Mutations at the interface between a nanobody and a phosphopantetheine-binding protein

A patch of exposed nonpolar side chains bordered by charged ones poses a chemical problem: a binder must shield the greasy surface from water without leaving polar groups buried and unpaired. The site considered here was such a patch, mostly helical, on a phosphopantetheine-binding protein from Eubacteriales Family XIII. Incertae Sedis. None of these nanobodies was made or assayed; all structures and effects on binding are predictions.

Target sequence, possibly one domain of the protein: MDKYEQIARTVLEDACETDEIFEDYDMDLLDTGYLDSFALLEIIVSVEEAMGIKVKPTDINKEDIRTVNNFIRFLKKEGGGIADKLYL

Starting nanobody: EVQLAESGGGLVEPGGSLRLSCAASGRFSLILIMGWGRQAPGKQRELVATIDVFDAINYVDSVKGRFTISRDNAKNTVYLQMNSLKPEDTAVYYCNAIWVDDDLRLGDSWGQGTQVTVSS

Predicted structure:
């Protein structure tokens, strides 16, 4: 299991207070009521602690937390991911 | 610090309509919830309608089907469309915002209010 998936599972299990969400990584965590708007703040704090990065409230939106898969993609983006880095 | 400026109040006949607006300004990172409360003479303030950052909307039962809350994120502005107004809707209407700064500290701001009077 890659490090971003491990972090995502820890953060989301705490915020949703269940591991049932991992039966379907595309489950809608907002429409089910597992997450609400205040959970956004809890998630940001947990990500900052787990990854040692700063996340502004405006850097994350409802689609980034809507599913486990979306959240893994968000963490990869914030952690520097595979994306275009500048090299000499 | 968020400041809220309400407008759109006035005098209207029963069955009439008004549209309230509230613009948020100041220093904040994100507004989590915006909404409207109202206070009739001699009564406590009551919450009327809210809309959160995820577009979840709630109304008090007495206004369901008559009032519609909406927002314009580009202007940090919330609206309350009030239709089928009744004399019991007469009150000062206050805008409210729950907001957060970049240090994740919460704030709770209220506007100065706008009078709505439904004559009868």
């Amino acid at each position: 299991m890659d490090k971003y998936e491990q972090i995502a599972r820890t953060v989301l299990e705490d915020a949703c207070e269940t591991d049932e969400i991992f039966e379907d990584y595309d489950m809608d965590l907002l429409d089910t009521g597992y997450l609400d708007s205040f959970a956004l703040l809890e998630i940001i704090v947990s990500v900052e602690e787990a990854m040692g990065i700063k996340v502004k409230p405006t850097d994350i939106n409802k689609e980034d937390i809507r599913t486990v898969n979306n959240f893994i993609r968000f963490l990869k983006k914030e952690g520097g991911g595979i994306a275009d880095k500048l090299y000499l | 610090e968020v400041q809220l400026a309400e407008s759109g109040g006035g005098l209207v006949e029963p069955g009439g309509s008004l549209r309230l607006s509230c613009a948020a300004s100041g220093r904040f990172s994100l507004i989590l919830i915006m909404g409207w409360g109202r206070q009739a003479p001699g009564k406590q303030r009551e919450l009327v309608a809210t809309i959160d950052v995820f577009d979840a909307i709630n109304y008090v039962d007495s206004v369901k089907g008559r009032f519609t809350i909406s927002r314009d994120n580009a202007k940090n502005t919330v609206y309350l469309q009030m239709n089928s107004l009744k004399p019991e809707d007469t009150a000062v209407y206050y805008c409210n915002a729950i907001w957060v700064d970049d240090d994740l500290r919460l704030g709770d701001s209220w506007g100065q209010g706008t009078q709505v009077t439904v004559s009868s």

Residues are numbered sequentially along each chain, not by an antibody scheme. Each design was made from, and compared with, the best one so far, called the working design.

(1) I33->V + F54->W + L106->M altered all three binding loops. Binder I33 in CDR1 had touched target F38, F54 in CDR2 had lain against target L30, D36, S37, K62 and I65, and L106 in CDR3 had met target F38 and L41. The combination was predicted to be harmless but no improvement, and was not kept. V33 and W54 retained their partners, while M106 reached only L41. Binder D52 gained a hydrogen bond to target S37, but binder L32 left F38 and binder D55 lost its salt bridge to K62, so gains and losses may have cancelled.

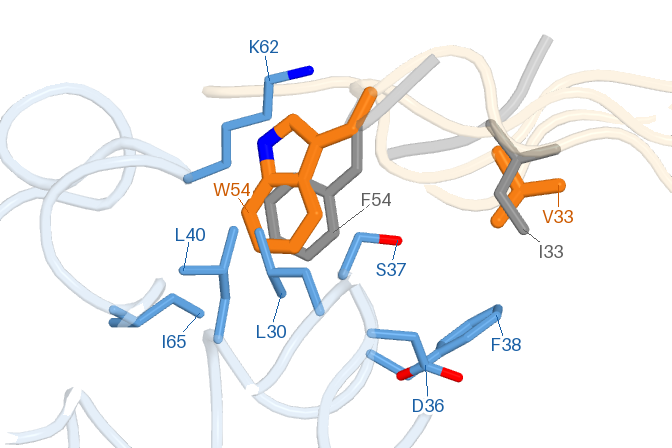
F54->W and I33->V are shown near target L30, S37, F38, K62 and I65, with old side chains gray, new ones orange and target residues blue. Here and below, any dashes link polar atoms that lie close in one sampled model; the text goes by what most predictions agree on, which may be fewer bonds.

(2) L106->F put a ring in place of the leucine resting on target F38 and L41. It was predicted to be very harmful, and no reliable binding arrangement emerged. Since flexible methionine had been tolerated, the rigid ring was probably too bulky here.

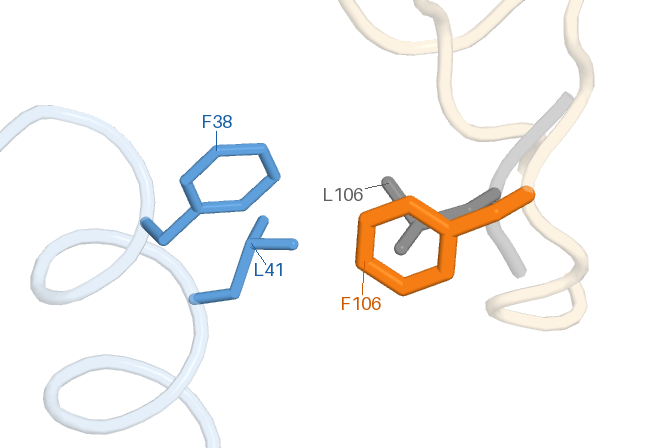
L106->F is laid onto the earlier pose beside target F38 and L41.

(3) D55->G removed the CDR2 carboxylate that paired with target K62. The prediction was neutral, and the working design stayed unchanged. Glycine made no lasting contact, but hydrogen bonds appeared between binder D52 and target S37, and between the backbone of binder D102 and target K54. The salt bridge seemed dispensable, perhaps because these bonds compensated.

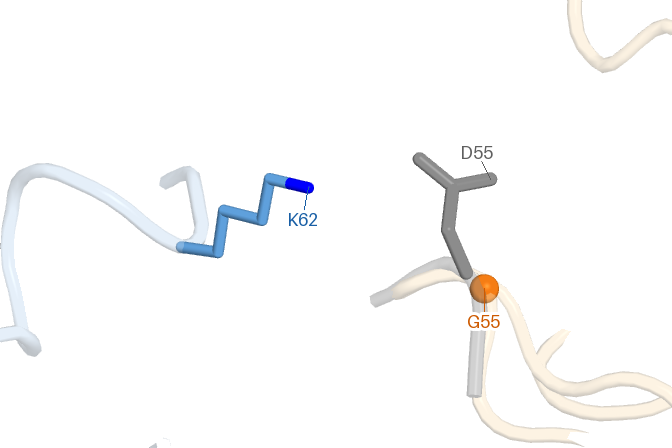
D55->G is shown with target K62.

(4) F54->T + D55->Q + V100->I changed the ring lying between target S37, K62 and I65, the aspartate paired with K62, and a CDR3 valine touching target L41 and P57. Together they were predicted to be severely harmful. The complex could not be modelled with confidence, and no single mutation could be blamed from this design.

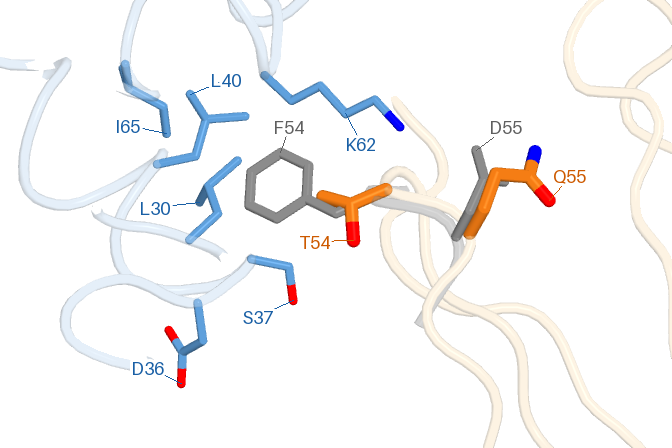
F54->T and D55->Q are laid onto the earlier pose near target D36, S37, K62 and I65.

(5) F54->Q exchanged the same ring, which also reached target L30 and D36, for a polar amide. This too was predicted to be very harmful, leaving the nanobody's placement uncertain. Glutamine presumably could not supply the nonpolar surface that phenylalanine or tryptophan had offered to target L30 and I65.

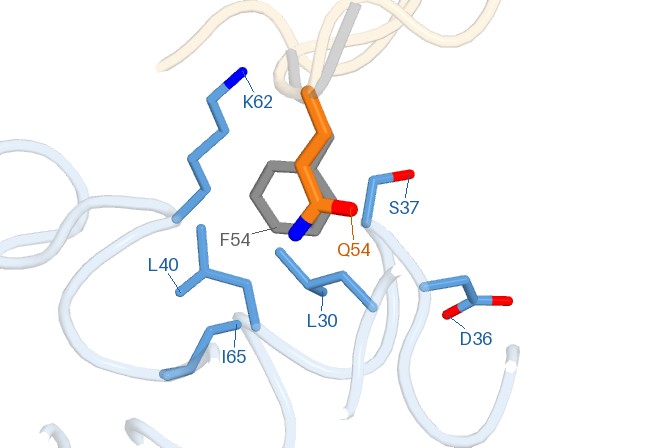
F54->Q is laid onto the earlier pose near target L30, S37, K62 and I65.

(6) S29->H enlarged a CDR1 serine that sat against target P57. A strongly harmful effect was predicted, with no dependable model of the complex. The polar imidazole may have lacked a suitable partner, but there were no contacts to confirm this.

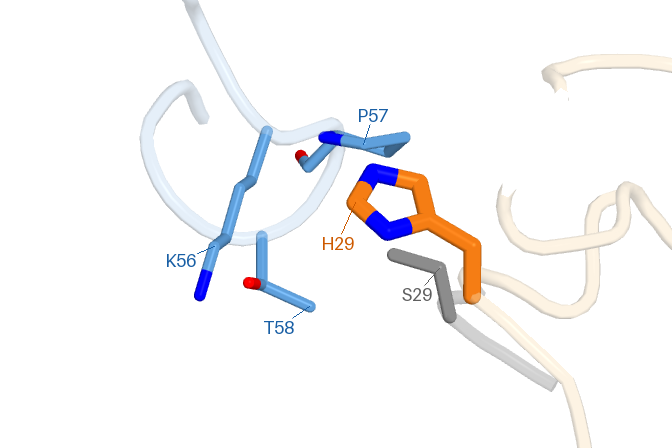
S29->H is laid onto the earlier pose beside target K56, P57 and T58.

(7) L104->Q replaced a CDR3 leucine in contact with target I44 and P57. The mutation was predicted to be harmful. Glutamine kept I44 and formed hydrogen bonds to target E48 and the backbone of target V55, but it lost P57, and binder L32 and L106 both came away from target F38. The new bonds apparently did not repay the lost nonpolar packing.

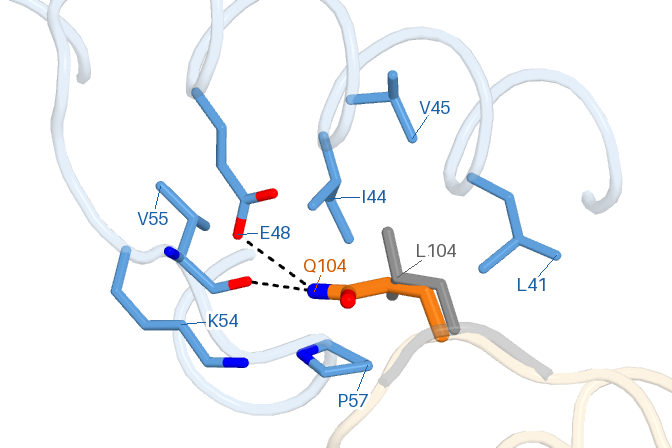
L104->Q is shown with target I44, E48, V55 and P57.

(8) D52->S shortened and neutralized the CDR2 residue next to target S37. It was predicted to be highly harmful, and the nanobody had no well-defined position. Aspartate had hydrogen-bonded to S37 in designs 1 and 3, so serine may have lacked the reach or charge to hold this loop in place.

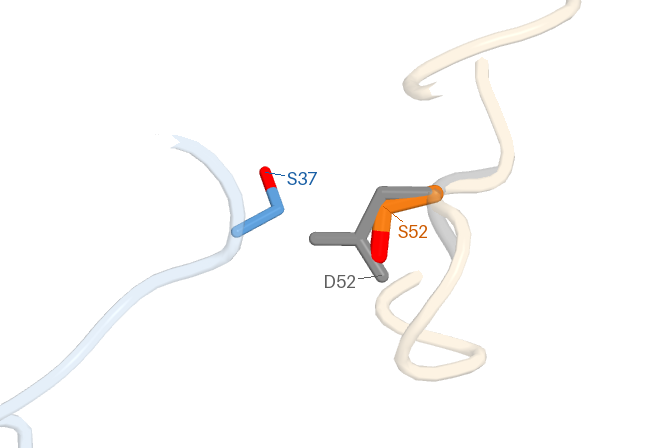
D52->S is laid onto the earlier pose beside target S37.

(9) L104->F brought an aromatic ring to the position touching target I44 and P57. The predicted effect was harmful, and the modelled geometry was unreliable. Hydrophobicity alone seemed insufficient here, possibly because the ring had an unsuitable shape.

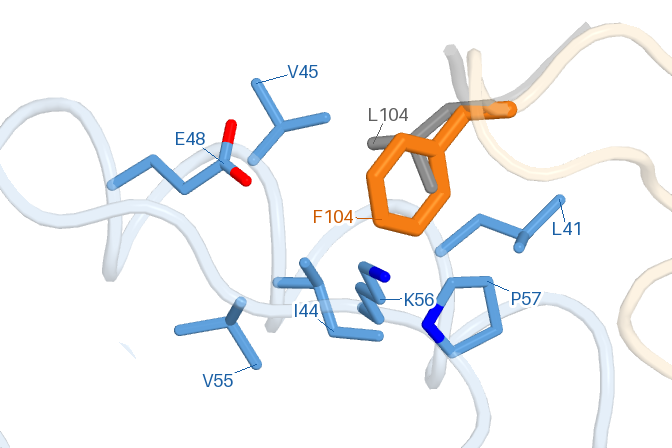
L104->F is shown with target L41, I44, V45, E48 and P57.

(10) S29->Y substituted a phenol for the serine beside target P57. This was predicted to be helpful, and it became the working design. Y29 lay against target I44 and P57 and hydrogen-bonded to the backbone of target V55. Binder L32 and V53 now reached target S37, and binder F54 reached target L40, while binder L30 and V100 drew back from P57 and L32 left target L41. Tyrosine probably succeeded where histidine had not because it could both cover nonpolar surface and extend a hydroxyl to the backbone.

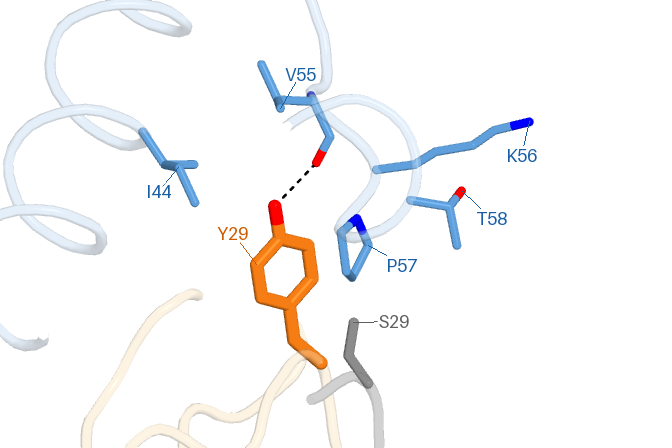
S29->Y is shown with target I44, V55 and P57.

(11) L30->I + L32->Y + L104->I replaced three binder leucines. In CDR1, L30 had only grazed target L40 and P57, and L32 had met target S37 and F38; L104 by now rested on target L41 and V45. The set was predicted to be very harmful. No trustworthy complex resulted, and this design alone could not separate the three effects.

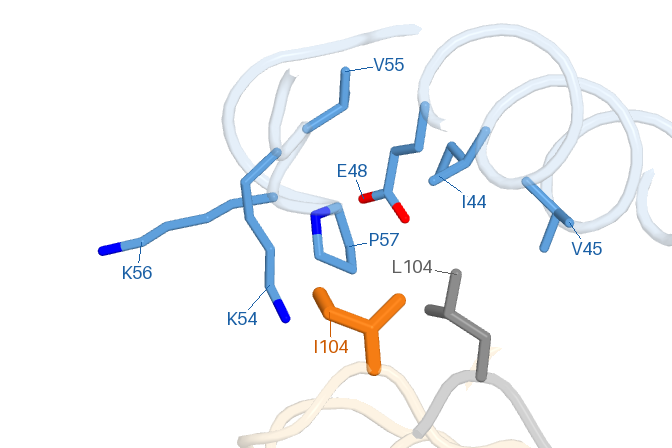
L104->I is shown with target I44, V45, E48 and P57.

(12) F54->Y added a hydroxyl to the ring surrounded by target L30, D36, S37, L40, K62 and I65, at a residue whose backbone hydrogen-bonded to K62. That small addition was predicted to be severely harmful, with no clear binding mode. As with glutamine, the likely cost was a polar tip directed into a nonpolar recess.

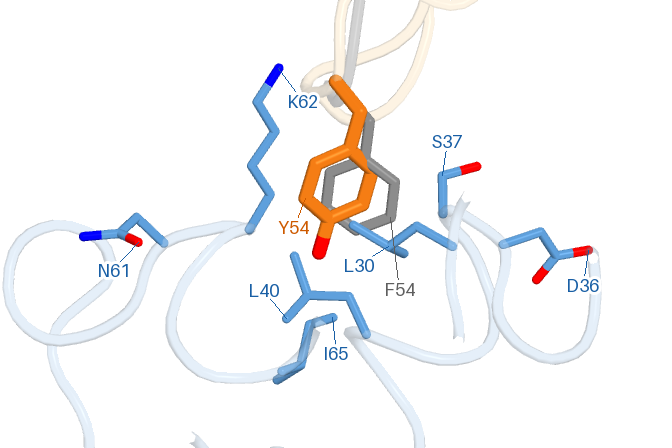
F54->Y is laid onto the earlier pose among target L30, S37, L40, K62 and I65.

(13) L32->Y alone changed the leucine lying on target S37 and F38. It was predicted to be strongly harmful, and the interface could not be reliably defined. The larger ring may have crowded F38. This mutation was enough to account for design 11, leaving the effects of its two isoleucines unknown.

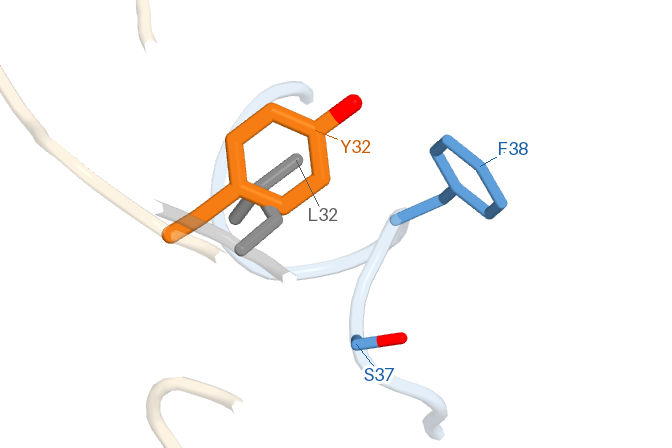
L32->Y is shown with target S37 and F38.

(14) L104->F recurred, now with Y29 present and the leucine against target L41 and V45. This time the predicted effect was very harmful, again without a dependable structure. Two unfavorable results in different backgrounds suggested that a broad, rigid ring fitted poorly along this helix.

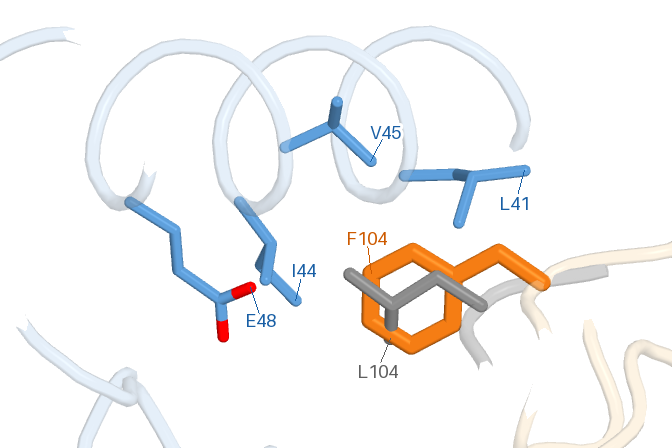
L104->F is shown with target L41, I44, V45 and E48.

(15) Y29->M removed the phenol that covered target I44 and P57 and bonded to the backbone of target V55. The exchange was predicted to be harmful. Methionine kept only P57, although binder L30 also regained contact with that proline. A flexible nonpolar chain apparently could not replace the ring and hydroxyl together.

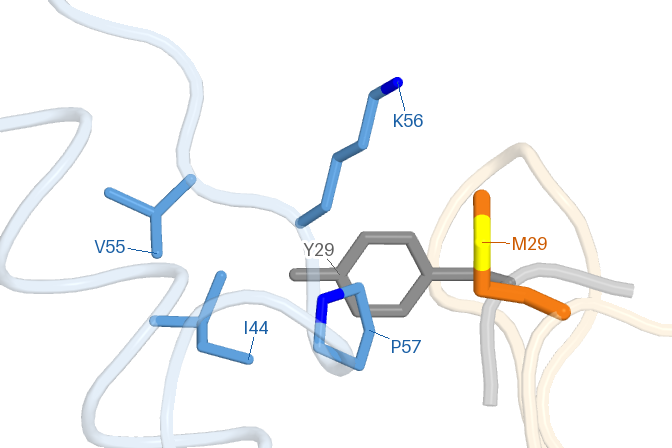
Y29->M is shown with target I44, V55 and P57.

(16) L30->M + F54->L + L104->R changed the binder leucine skimming target L40 and P57, the ring in the recess by target L30 and I65, and the leucine on target L41 and V45. The combination was predicted to be helpful, and all three mutations entered the working design. M30 settled against target I44 and P57. L54 kept target D36, S37, K62 and I65, but gave up L30, L40 and the backbone hydrogen bond. R104 touched V45 and formed a salt bridge with target E48. Methionine's reach and arginine's charge may have contributed while leucine kept position 54 nonpolar, but none was tried alone.

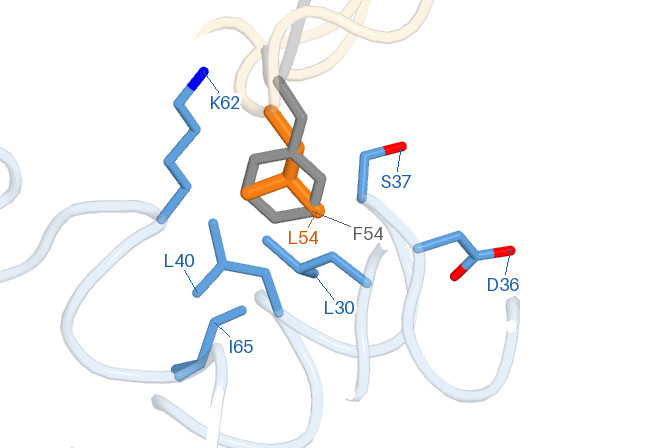
F54->L is shown with target L30, D36, S37, L40, K62 and I65.

(17) V100->A trimmed the CDR3 valine touching target L41. A helpful effect was predicted, and the mutation was kept. Alanine still met L41, and binder L32 and R104 now did so too. The smaller side chain probably let its neighbors close around that leucine.

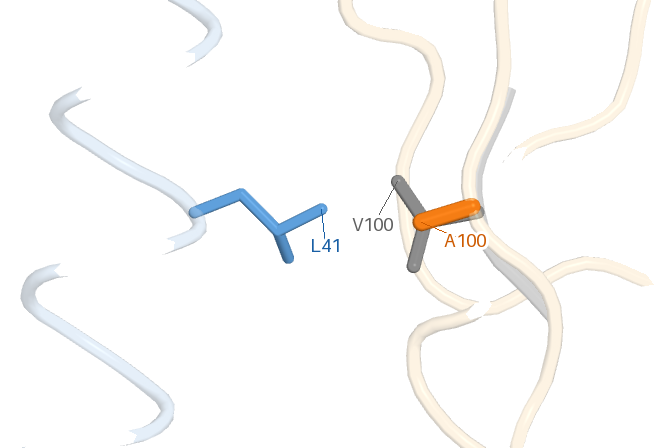
V100->A is shown with target L41.

Design 17 was the best overall. It carried S29->Y + L30->M + F54->L + V100->A + L104->R and was predicted to be far better than the starting nanobody, with a confidently modelled interface.

Its sequence: EVQLAESGGGLVEPGGSLRLSCAASGRFYMILIMGWGRQAPGKQRELVATIDVLDAINYVDSVKGRFTISRDNAKNTVYLQMNSLKPEDTAVYYCNAIWADDDRRLGDSWGQGTQVTVSS

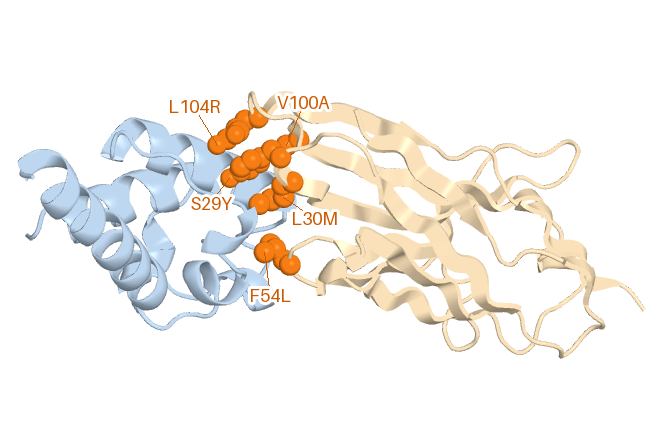
The whole final complex is shown with the target pale blue, the binder pale orange and the side chains that differ from the start as orange spheres.

The predictions favored a binder that covered target F38 and L41 with aliphatic side chains: L32, I33, I98, L106 and a small residue at position 100. In CDR1 they favored tyrosine at 29, spanning target I44 and P57 and bonding to the V55 backbone. In CDR2 they favored aspartate at 52 beside target S37 and a nonpolar side chain at 54 against target I65, whereas the salt bridge from binder D55 appeared optional. Methionine at 30 and arginine at 104, the latter paired with target E48, were supported only as part of a combination. The binder changes to avoid were aromatic rings at 32, 104 or 106, glutamine or tyrosine at 54, serine at 52, glutamine at 104, and histidine or methionine at 29.